The target is AUK12_02050, a bacterial protein of the UPF0102 family. Its binding site centers on a beta strand near the C terminus, whose backbone is available for pairing. The N-terminal helix and several loops surround it with a mix of nonpolar and polar surface.

The target sequence is: MDSTGSFGEKEAEKYLTKIGYSILYRNFRSRFGEIDIIAKNGGQVVFVEVKTRTQEMFGTPLEAITPQKIRKIIKTAQYYILRNNISDYRFDAIEVQLGAREILINHIKNITF

The starting design is a 90-residue minibinder: SLPEELARVFDDLGRELRREGTPESRRLADAMFRLARETREHPPELRVKPYDVDLQTLKDAEARRVYRAVLAGEPISYAEFAAARDRAQQ

The predicted pose of the binder on its target:
């Protein structure tokens, strides 16, 4: 994982913890793909994809959450769900935006809805 | 330190963009290297600003469209995304 991705995931984790989520897993892998963060909010398991970018690079064709990527995330989550008998879950994205004087955390809930 | 970590992120992005070699990617790379230098020379007092939106309950159809487009990697300008974010926060 490059320094940009690692930085963004650390910031996303700090944000999630600050708002009361607990972190269950980081960089969870299966033969189908990877999930950046698995967290829990109350009784609900939350599968999180993290994207890191700058304001200047916004709108470029980079690191989209493509339909293919979403399918891999879902398959990996299904493995986790079955193994851990999870009944209440959702999929979120967190976009960590790096600016000159601030870091914006754009938390987008229920991205597969 | 956080500023030094951030400056390294800008440098890494700049190197990645320079490897692509297009005129646009070179302009972006230069912008990233400039940000890295500025961050090291004048370390910012960084603030972390959270925003959240729930696509399941977001009633503003245009804001929802923009968020979905950004997630799908469709070309959305920063100004357009920022406007959608502002609408979603009210």
């Amino acid at each position: 994982m490059d320094s940009t991705g690692s930085f963004g995931e650390k910031e996303a984790e700090k944000y999630l913890t600050k708002i009361g989520y607990s972190i269950l897993y980081r960089n969870f892998r299966s033969r189908f793909g990877e999930i950046d963060i698995i967290a829990k909010n109350g009784g609900q398991v939350v599968f999180v994809e993290v994207k890191t970018r700058t304001q200047e690079m916004f709108g470029t064709p980079l690191e989209a959450i493509t339909p293919q990527k979403i399918r891999k995330i879902i398959k990996t989550a299904q493995y986790y769900i079955l193994r851990n008998n999870i009944s209440d879950y959702r999929f979120d994205a967190i976009e960590v935006q790096l600016g000159a004087r601030e870091i914006l955390i754009n938390h987008i809930k229920n991205i597969t809805f | 330190s956080l500023p030094e970590e951030l400056a390294r992120v800008f440098d890494d992005l700049g190197r990645e963009l320079r490897r692509e070699g297009t005129p646009e990617s070179r302009r972006l790379a230069d912008a990233m290297f400039r940000l890295a230098r500025e961050t090291r020379e004048h370390p910012p007092e960084l603030r972390v600003k959270p925003y959240d939106v729930d696509l399941q309950t977001l009633k503003d159809a245009e804001a929802r469209r923009v968020y979905r487009a950004v997630l799908a990697g469709e070309p959305i300008s920063y100004a357009e995304f920022a406007a959608a974010r502002d609408r979603a926060q009210q």

All structures and binding outcomes here are computed, and none has been measured.

At the start, binder residues 47 to 54 form a strand that pairs with the target from Ile103 to Lys109. The binder's first helix lies against target Phe7 and Leu98, and its other helices touch the surrounding surface. Each variant is compared with the reference, the best design so far, and its changes are kept only if it becomes the new reference. Changes always refer to binder residues.

Phe10Asn+Met32Val is predicted to be deleterious. In the first helix, Phe10 rests against target Thr54 and Leu98, which the smaller, polar asparagine only grazes. In the second helix, valine keeps methionine's contact with target Thr54 but loses Glu56. Both changes remove packing, so either could be responsible.

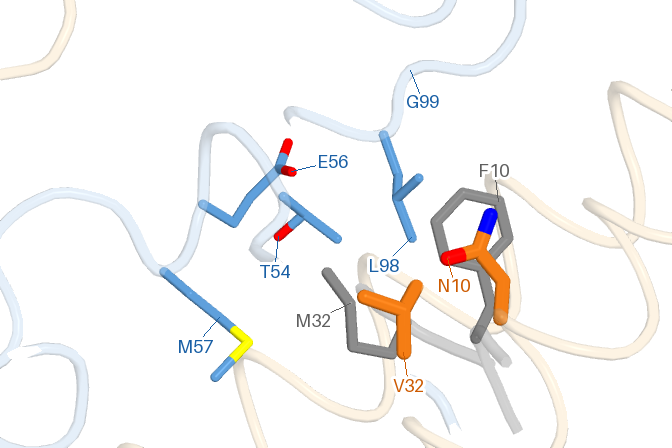
Phe10Asn+Met32Val near target Thr54, Glu56 and Leu98, with old side chains in gray, new ones in orange and target residues in blue. The close-ups each come from a single predicted structure, whose polar contacts are dashed; the text counts only contacts that most of the models share.

With Glu45Asp+Pro50His+Gln56Arg+Tyr78Gln, the modelled interface improves. Asp45, in a loop, forms a salt bridge with target Arg101, which the glutamate hardly reaches. His50 keeps target Tyr15 and adds Ile105, and histidine generally suits a strand better than proline does. Arg56 and Gln78 retain their predecessors' partners. No single change can be credited, and all four enter the new reference.

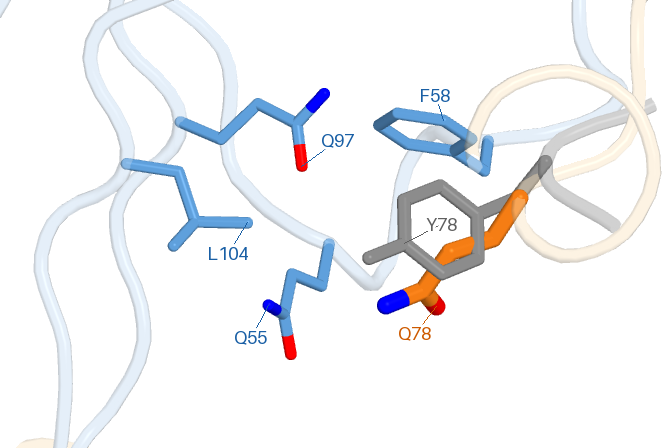
Tyr78Gln beside target Gln55 and Phe58.

Leu28Gln+Leu35Ala, both in the second helix, is predicted to be beneficial. Leu28 has no consistent partner in the reference, whereas glutamine lies against target Met57. Alanine at 35 gives up target Glu56 and only brushes Ala100. Meanwhile, binder Phe10 gains target Ala100 and binder Met32 gains target Met57, suggesting that the helices settle more snugly. This variant becomes the reference.

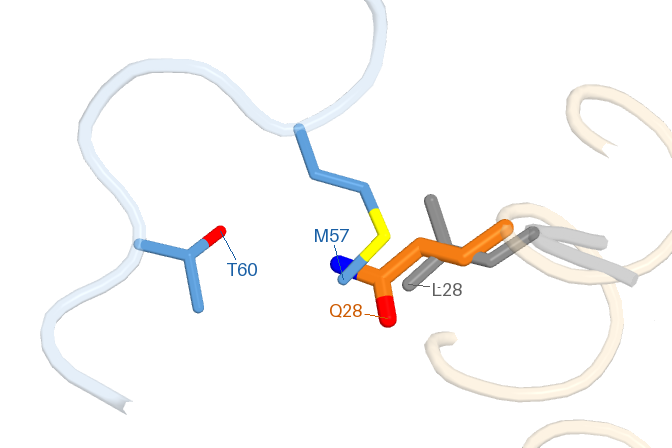
Leu28Gln with target Met57 and Thr60.

Phe10Ser+Leu13Lys+His42Trp+Asp52Tyr is computed to be strongly unfavorable. Serine loses the whole patch that Phe10 covers: target Thr54, Leu98, Gly99 and Ala100. Trp42 still touches target Arg101 but lacks histidine's hydrogen bond, and uncharged Tyr52 cannot keep the salt bridge to target Lys109. Position 13 remains marginal. Nonpolar and polar losses probably add up.

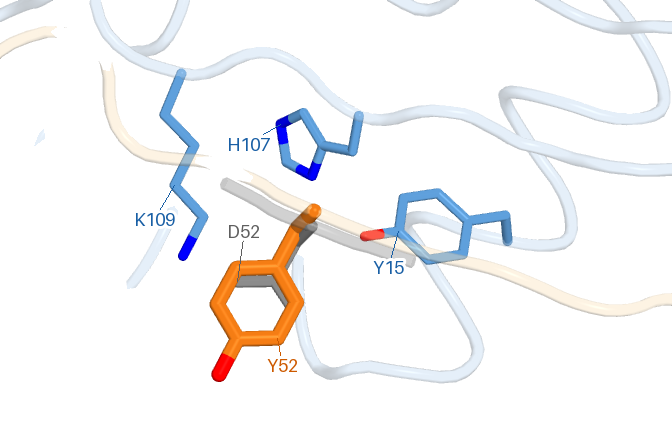
Asp52Tyr near target His107 and Lys109.

Lys49Ile+His50Trp is predicted to be neutral. Ile49 preserves the strand's backbone pairing but drops the salt bridge to target Glu102, which binder Arg47 picks up. The large Trp50 ring extends beyond target Tyr15 and Ile105 to Lys18 and Ile19. That extra coverage brings no net gain, so the reference stands.

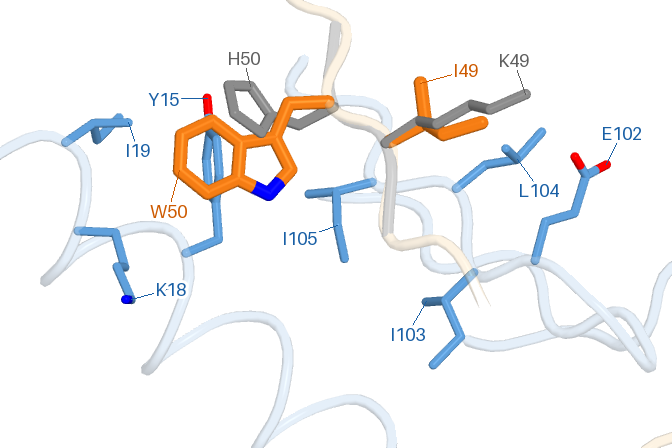
Lys49Ile+His50Trp among target Tyr15, Lys18, Ile19, Glu102 and Ile105.

The variant Leu6Tyr+Asp12Gln+Gln28Tyr+Met32Tyr is predicted to bind much more weakly. Leu6, in the first helix, sits among target Phe7, Leu98 and Ile103. Tyrosine keeps these neighbors and adds hydrogen bonds to the target backbone, but binder Phe10 loses target Leu98 and Gly99, perhaps crowded out by the new ring. Gln12 and Tyr32 also make new hydrogen bonds, while positions 28 and 32 both let go of target Met57. The added bonds do not appear to repay the lost packing.

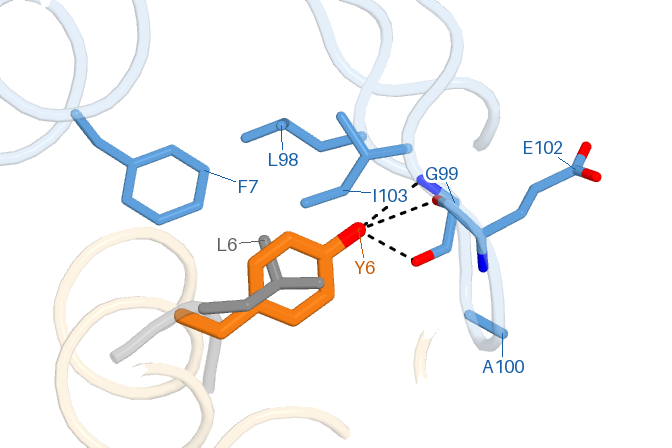
Leu6Tyr amid target Phe7, Leu98, Gly99, Glu102 and Ile103.

Leu6Lys+Asp12Ser is expected to hurt badly. Lysine hydrogen bonds to the backbone of target Gly99 but abandons leucine's hydrophobic contacts, and binder Phe10 comes away from target Leu98, Gly99 and Ala100. Ser12 touches target Ser3 without aspartate's hydrogen bond. A charge in the nonpolar cluster is a plausible cause, though it is not tested alone.

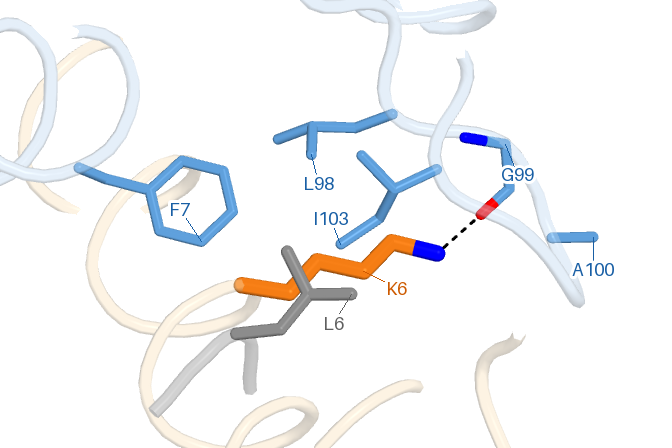
Leu6Lys near target Phe7, Leu98, Gly99 and Ile103.

Val9Leu+Tyr51Phe+Leu55Met+Ala72Tyr leaves predicted binding about the same. Leu9 adds target Ser3 to valine's Thr4 and Phe7, while binder Asp12 loses its hydrogen bond to that serine. Phe51 and Met55 preserve the backbone pairing, and Tyr72 leans on target Ile65. These mostly conservative changes seem tolerated, but are not kept.

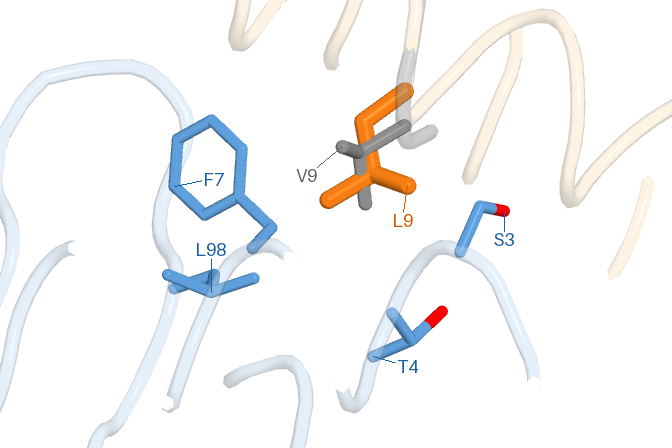
Val9Leu beside target Ser3, Thr4 and Phe7.

The modelled interface deteriorates with Ala35Gln+Gln78Phe. In the fourth helix, Phe78 keeps target Gln55 and trades Phe58 for Arg53, Thr54 and Gln97, while the longer Gln35 reaches target Phe58. However, binder Leu6 loses target Ile103, and binder Phe10 loses target Leu98 and Gly99. The added bulk may displace the first helix.

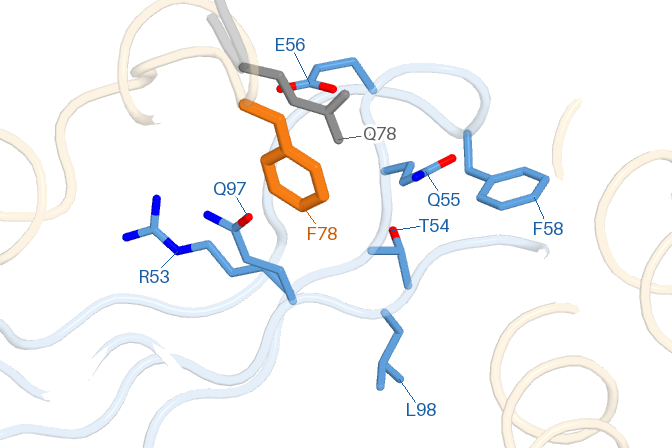
Gln78Phe among target Arg53, Thr54, Gln55, Phe58 and Gln97.

Leu2Arg+Phe10Leu+Leu71Met+Ile76Thr is predicted to be strongly deleterious. Near the binder's N terminus, Arg2 exchanges packing against target Phe7 and Ile103 for a salt bridge to Glu11, and also approaches the like-charged target Lys14. Leu10 retains only a glancing contact with target Thr54. Met71 keeps leucine's partners and Thr76 stays peripheral, so the damage probably comes from positions 2 and 10.

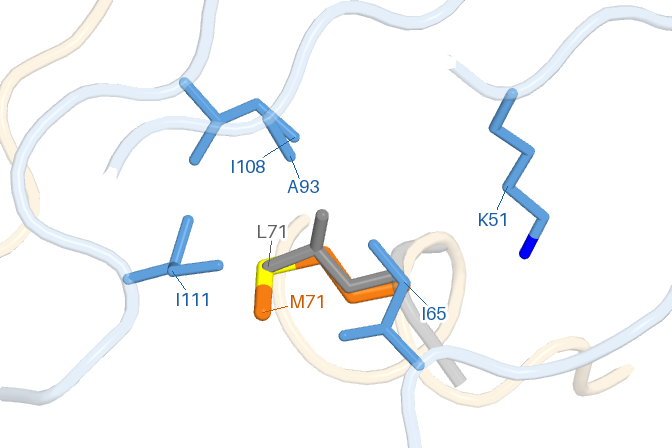
Leu71Met near target Ile65, Ile108 and Ile111.

Met32Ala+Pro44Gly+Arg56Gly+Arg68Gln is computed to be neutral. Ala32 loses target Thr54, Glu56 and Met57. Gly56, in a loop, gives up packing against target Asn110 and Phe113, and Gln68 drops a hydrogen bond to that phenylalanine's backbone. Position 44 has no regular partner either way. The lost contacts seem dispensable, although binder Leu13 may compensate by reaching target Met57.

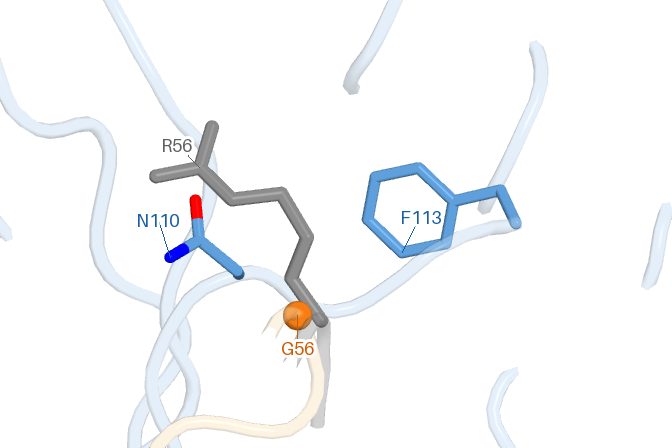
Arg56Gly beside target Asn110 and Phe113.

Val48Ile+Arg68Lys is expected to make little difference. On the strand, Ile48 sits more loosely against target Ile103 than valine does. In the third helix, Lys68 preserves arginine's charge and its hydrogen bond to the backbone of target Phe113. Some contacts with target Met57 and Arg101 disappear elsewhere, without evident cost.

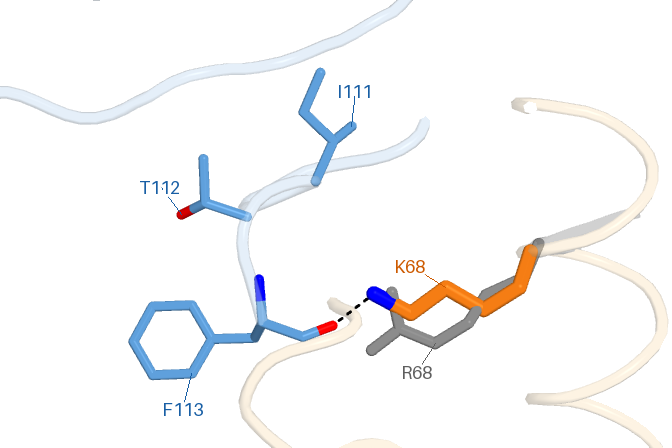
Arg68Lys near target Ile111, Thr112 and Phe113.

With Phe10Leu+Asp45Ala, the design is predicted to bind more weakly. Leucine is hydrophobic, yet only skims target Thr54, Leu98 and Gly99, suggesting that this patch needs the reach of the phenylalanine ring. Asp45 hardly meets target Arg101 in the current reference, and the same holds for alanine. Position 10 is the likelier cause, though binder His42 also loses its hydrogen bond to target Arg101.

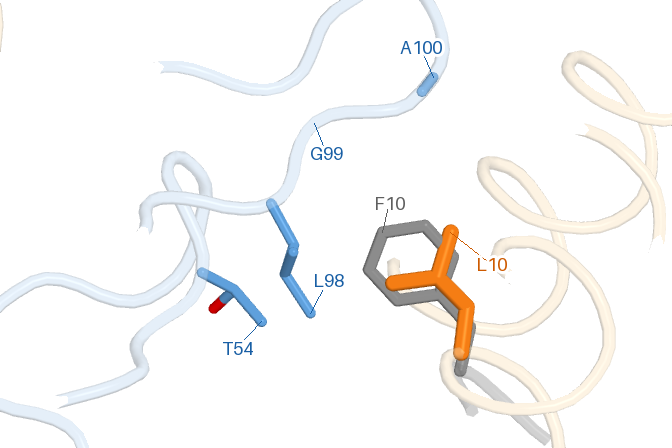
Phe10Leu facing target Thr54, Leu98, Gly99 and Ala100.

The modelled interface holds steady with Glu38Tyr+Gln78Pro. In the second helix, Tyr38 keeps glutamate's contacts with target Ala100 and Arg101 and adds a hydrogen bond to the arginine, which binder His42 releases. Pro78 retains target Phe58 but not Gln55. Gains and losses appear to cancel.

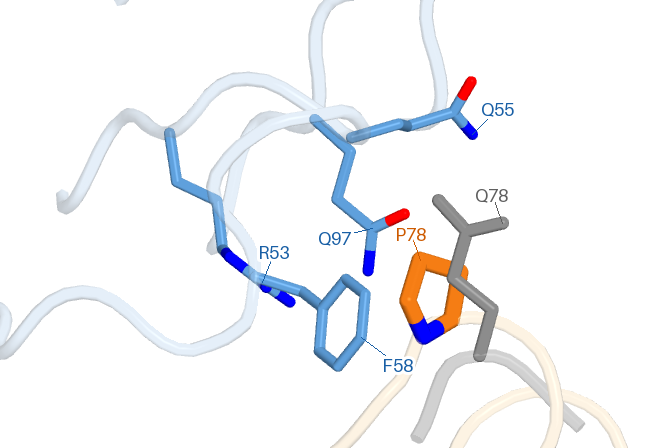
Gln78Pro beside target Gln55 and Phe58.

Ala35Val+Arg85Gln is computed to be unfavorable. Valine presses against target Glu56 and Ala100, while binder Phe10 loses that alanine. In the fourth helix, Gln85 lacks arginine's hydrogen bond to target Asn106, and binder Phe81 also leaves that residue. Either change could matter, but the result fits the idea that a small residue at 35 leaves room for Phe10.

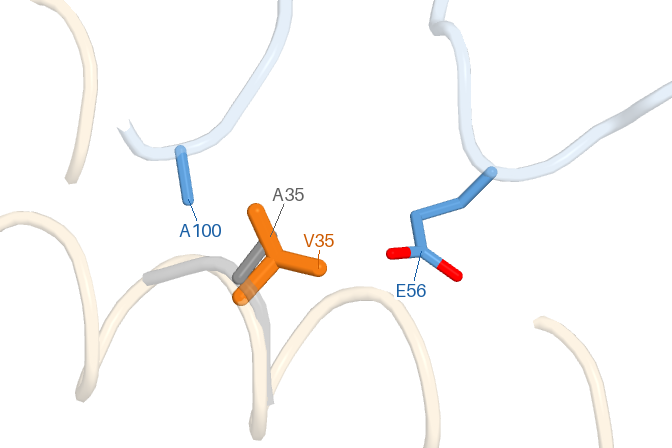
Ala35Val with target Glu56 and Ala100.

Phe10Val+Arg47Val+Val53His+Asp54Leu is expected to hurt severely. The prediction cannot place this binder reliably, so its new contacts are unknown. The variant removes the Phe10 ring and alters the strand, where Arg47 and Val53 pair with the target backbone, Val53 rests on target Ile108, and Asp54 hydrogen bonds to target Asn110. Disturbing both regions together may be too much.

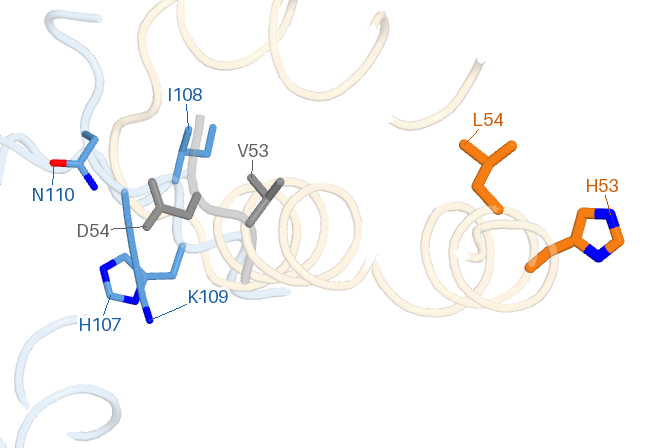
Val53His+Asp54Leu, laid onto the earlier design's pose, beside target His107, Ile108, Lys109 and Asn110.

Arg68Phe+Arg85Thr is predicted to be neutral. Phe68 replaces a hydrogen bond to target Phe113 with packing, and binder Leu55 gains target Ile111 and Phe113. Thr85 loses the hydrogen bond to target Asn106, so that bond is either minor or offset by the new nonpolar contacts.

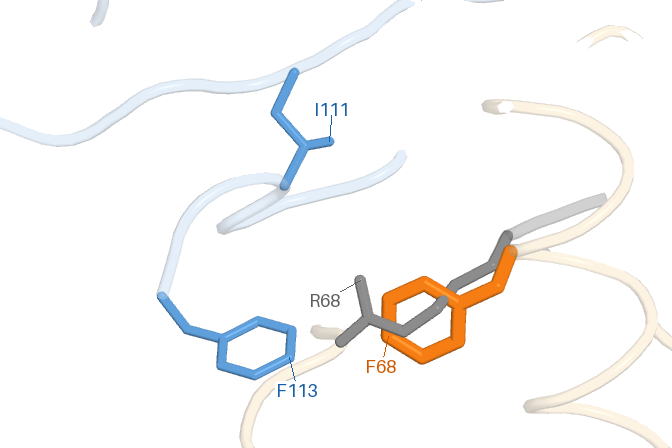
Arg68Phe near target Ile111 and Phe113.

Predicted binding is essentially unchanged by His50Gln+Gln78Phe. Gln50 keeps target Tyr15 but loses Ile105, and Phe78 meets target Gln55 and Phe58 just as glutamine does. Since phenylalanine is tolerated here, the earlier loss with Ala35Gln+Gln78Phe more likely reflects position 35 or the combination.

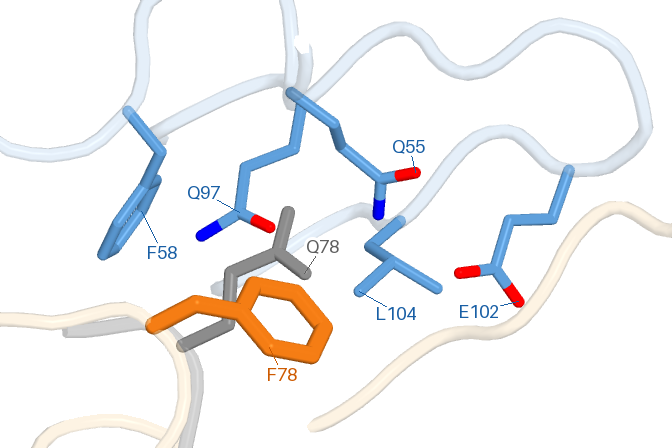
Gln78Phe beside target Gln55 and Phe58.

With Glu5Trp+Asp12Asn+Ser77Ala+Arg85His, the modelled interface deteriorates sharply. In the first helix, Trp5 keeps target Phe7 and adds Asp2, while Asn12 hydrogen bonds to the backbone of target Asp2 instead of to Ser3. His85 loses target Asn106, and Ala77 stays marginal. Binder Leu6 and Phe10 lose target Ile103 and Leu98, respectively, again suggesting a displaced helix, though no one change can be blamed.

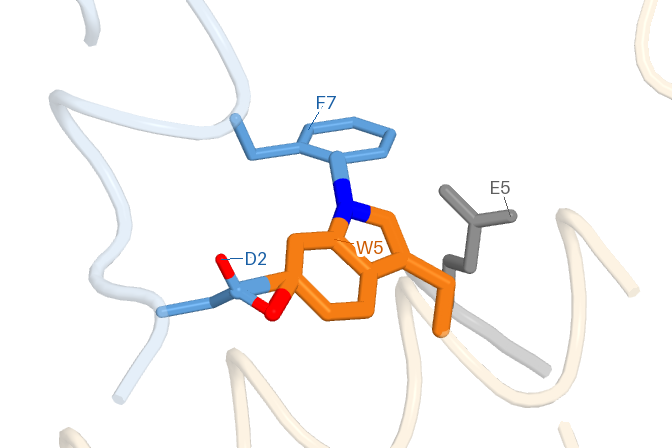
Glu5Trp near target Asp2 and Phe7.

The best design overall carries Leu28Gln+Leu35Ala+Glu45Asp+Pro50His+Gln56Arg+Tyr78Gln, from the second and third variants. It is predicted to bind more tightly than the start, with a confidently modelled interface.

Its sequence is: SLPEELARVFDDLGRELRREGTPESRRQADAMFRAARETREHPPDLRVKHYDVDLRTLKDAEARRVYRAVLAGEPISQAEFAAARDRAQQ

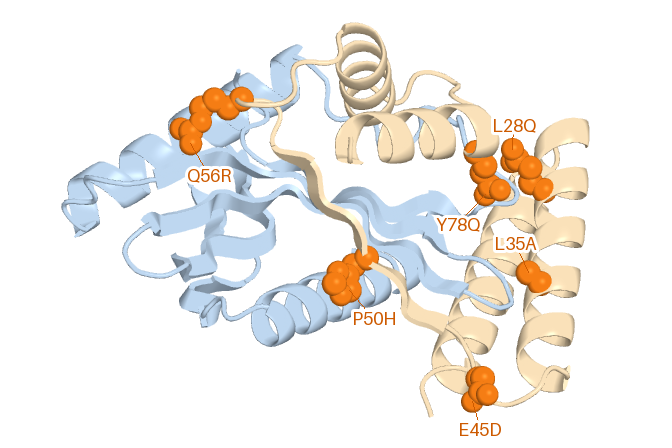
The final complex, with the target in pale blue, the binder in pale orange and side chains that differ from the start as orange spheres.

Against this target, the predictions favor a binder that combines a paired strand with a closely seated hydrophobic helix. Binder residues 47, 49, 51, 53 and 55 supply backbone hydrogen bonds along target Arg101 to Lys109. Several side chains here can vary while the pairing survives. Binder Asp52, Val53 and Asp54 suit target Lys109, Ile108 and Asn110, respectively, and are sensible to keep, although they are only ever changed alongside Phe10.

On the helix, the predictions favor phenylalanine at 10 against target Thr54 and Leu98 to Ala100, with leucines at 2 and 6 against target Phe7 and Ile103. Every variant that replaces one of these fares worse, as does every variant replacing binder Asp12, though always with other changes present. A small alanine at 35 appears to help the helix seat, while positions 56, 68 and 78 accept quite different side chains. The changes to avoid are shrinking Phe10, putting charge into the nonpolar cluster, and adding nearby bulk that wins new contacts at that cluster's expense.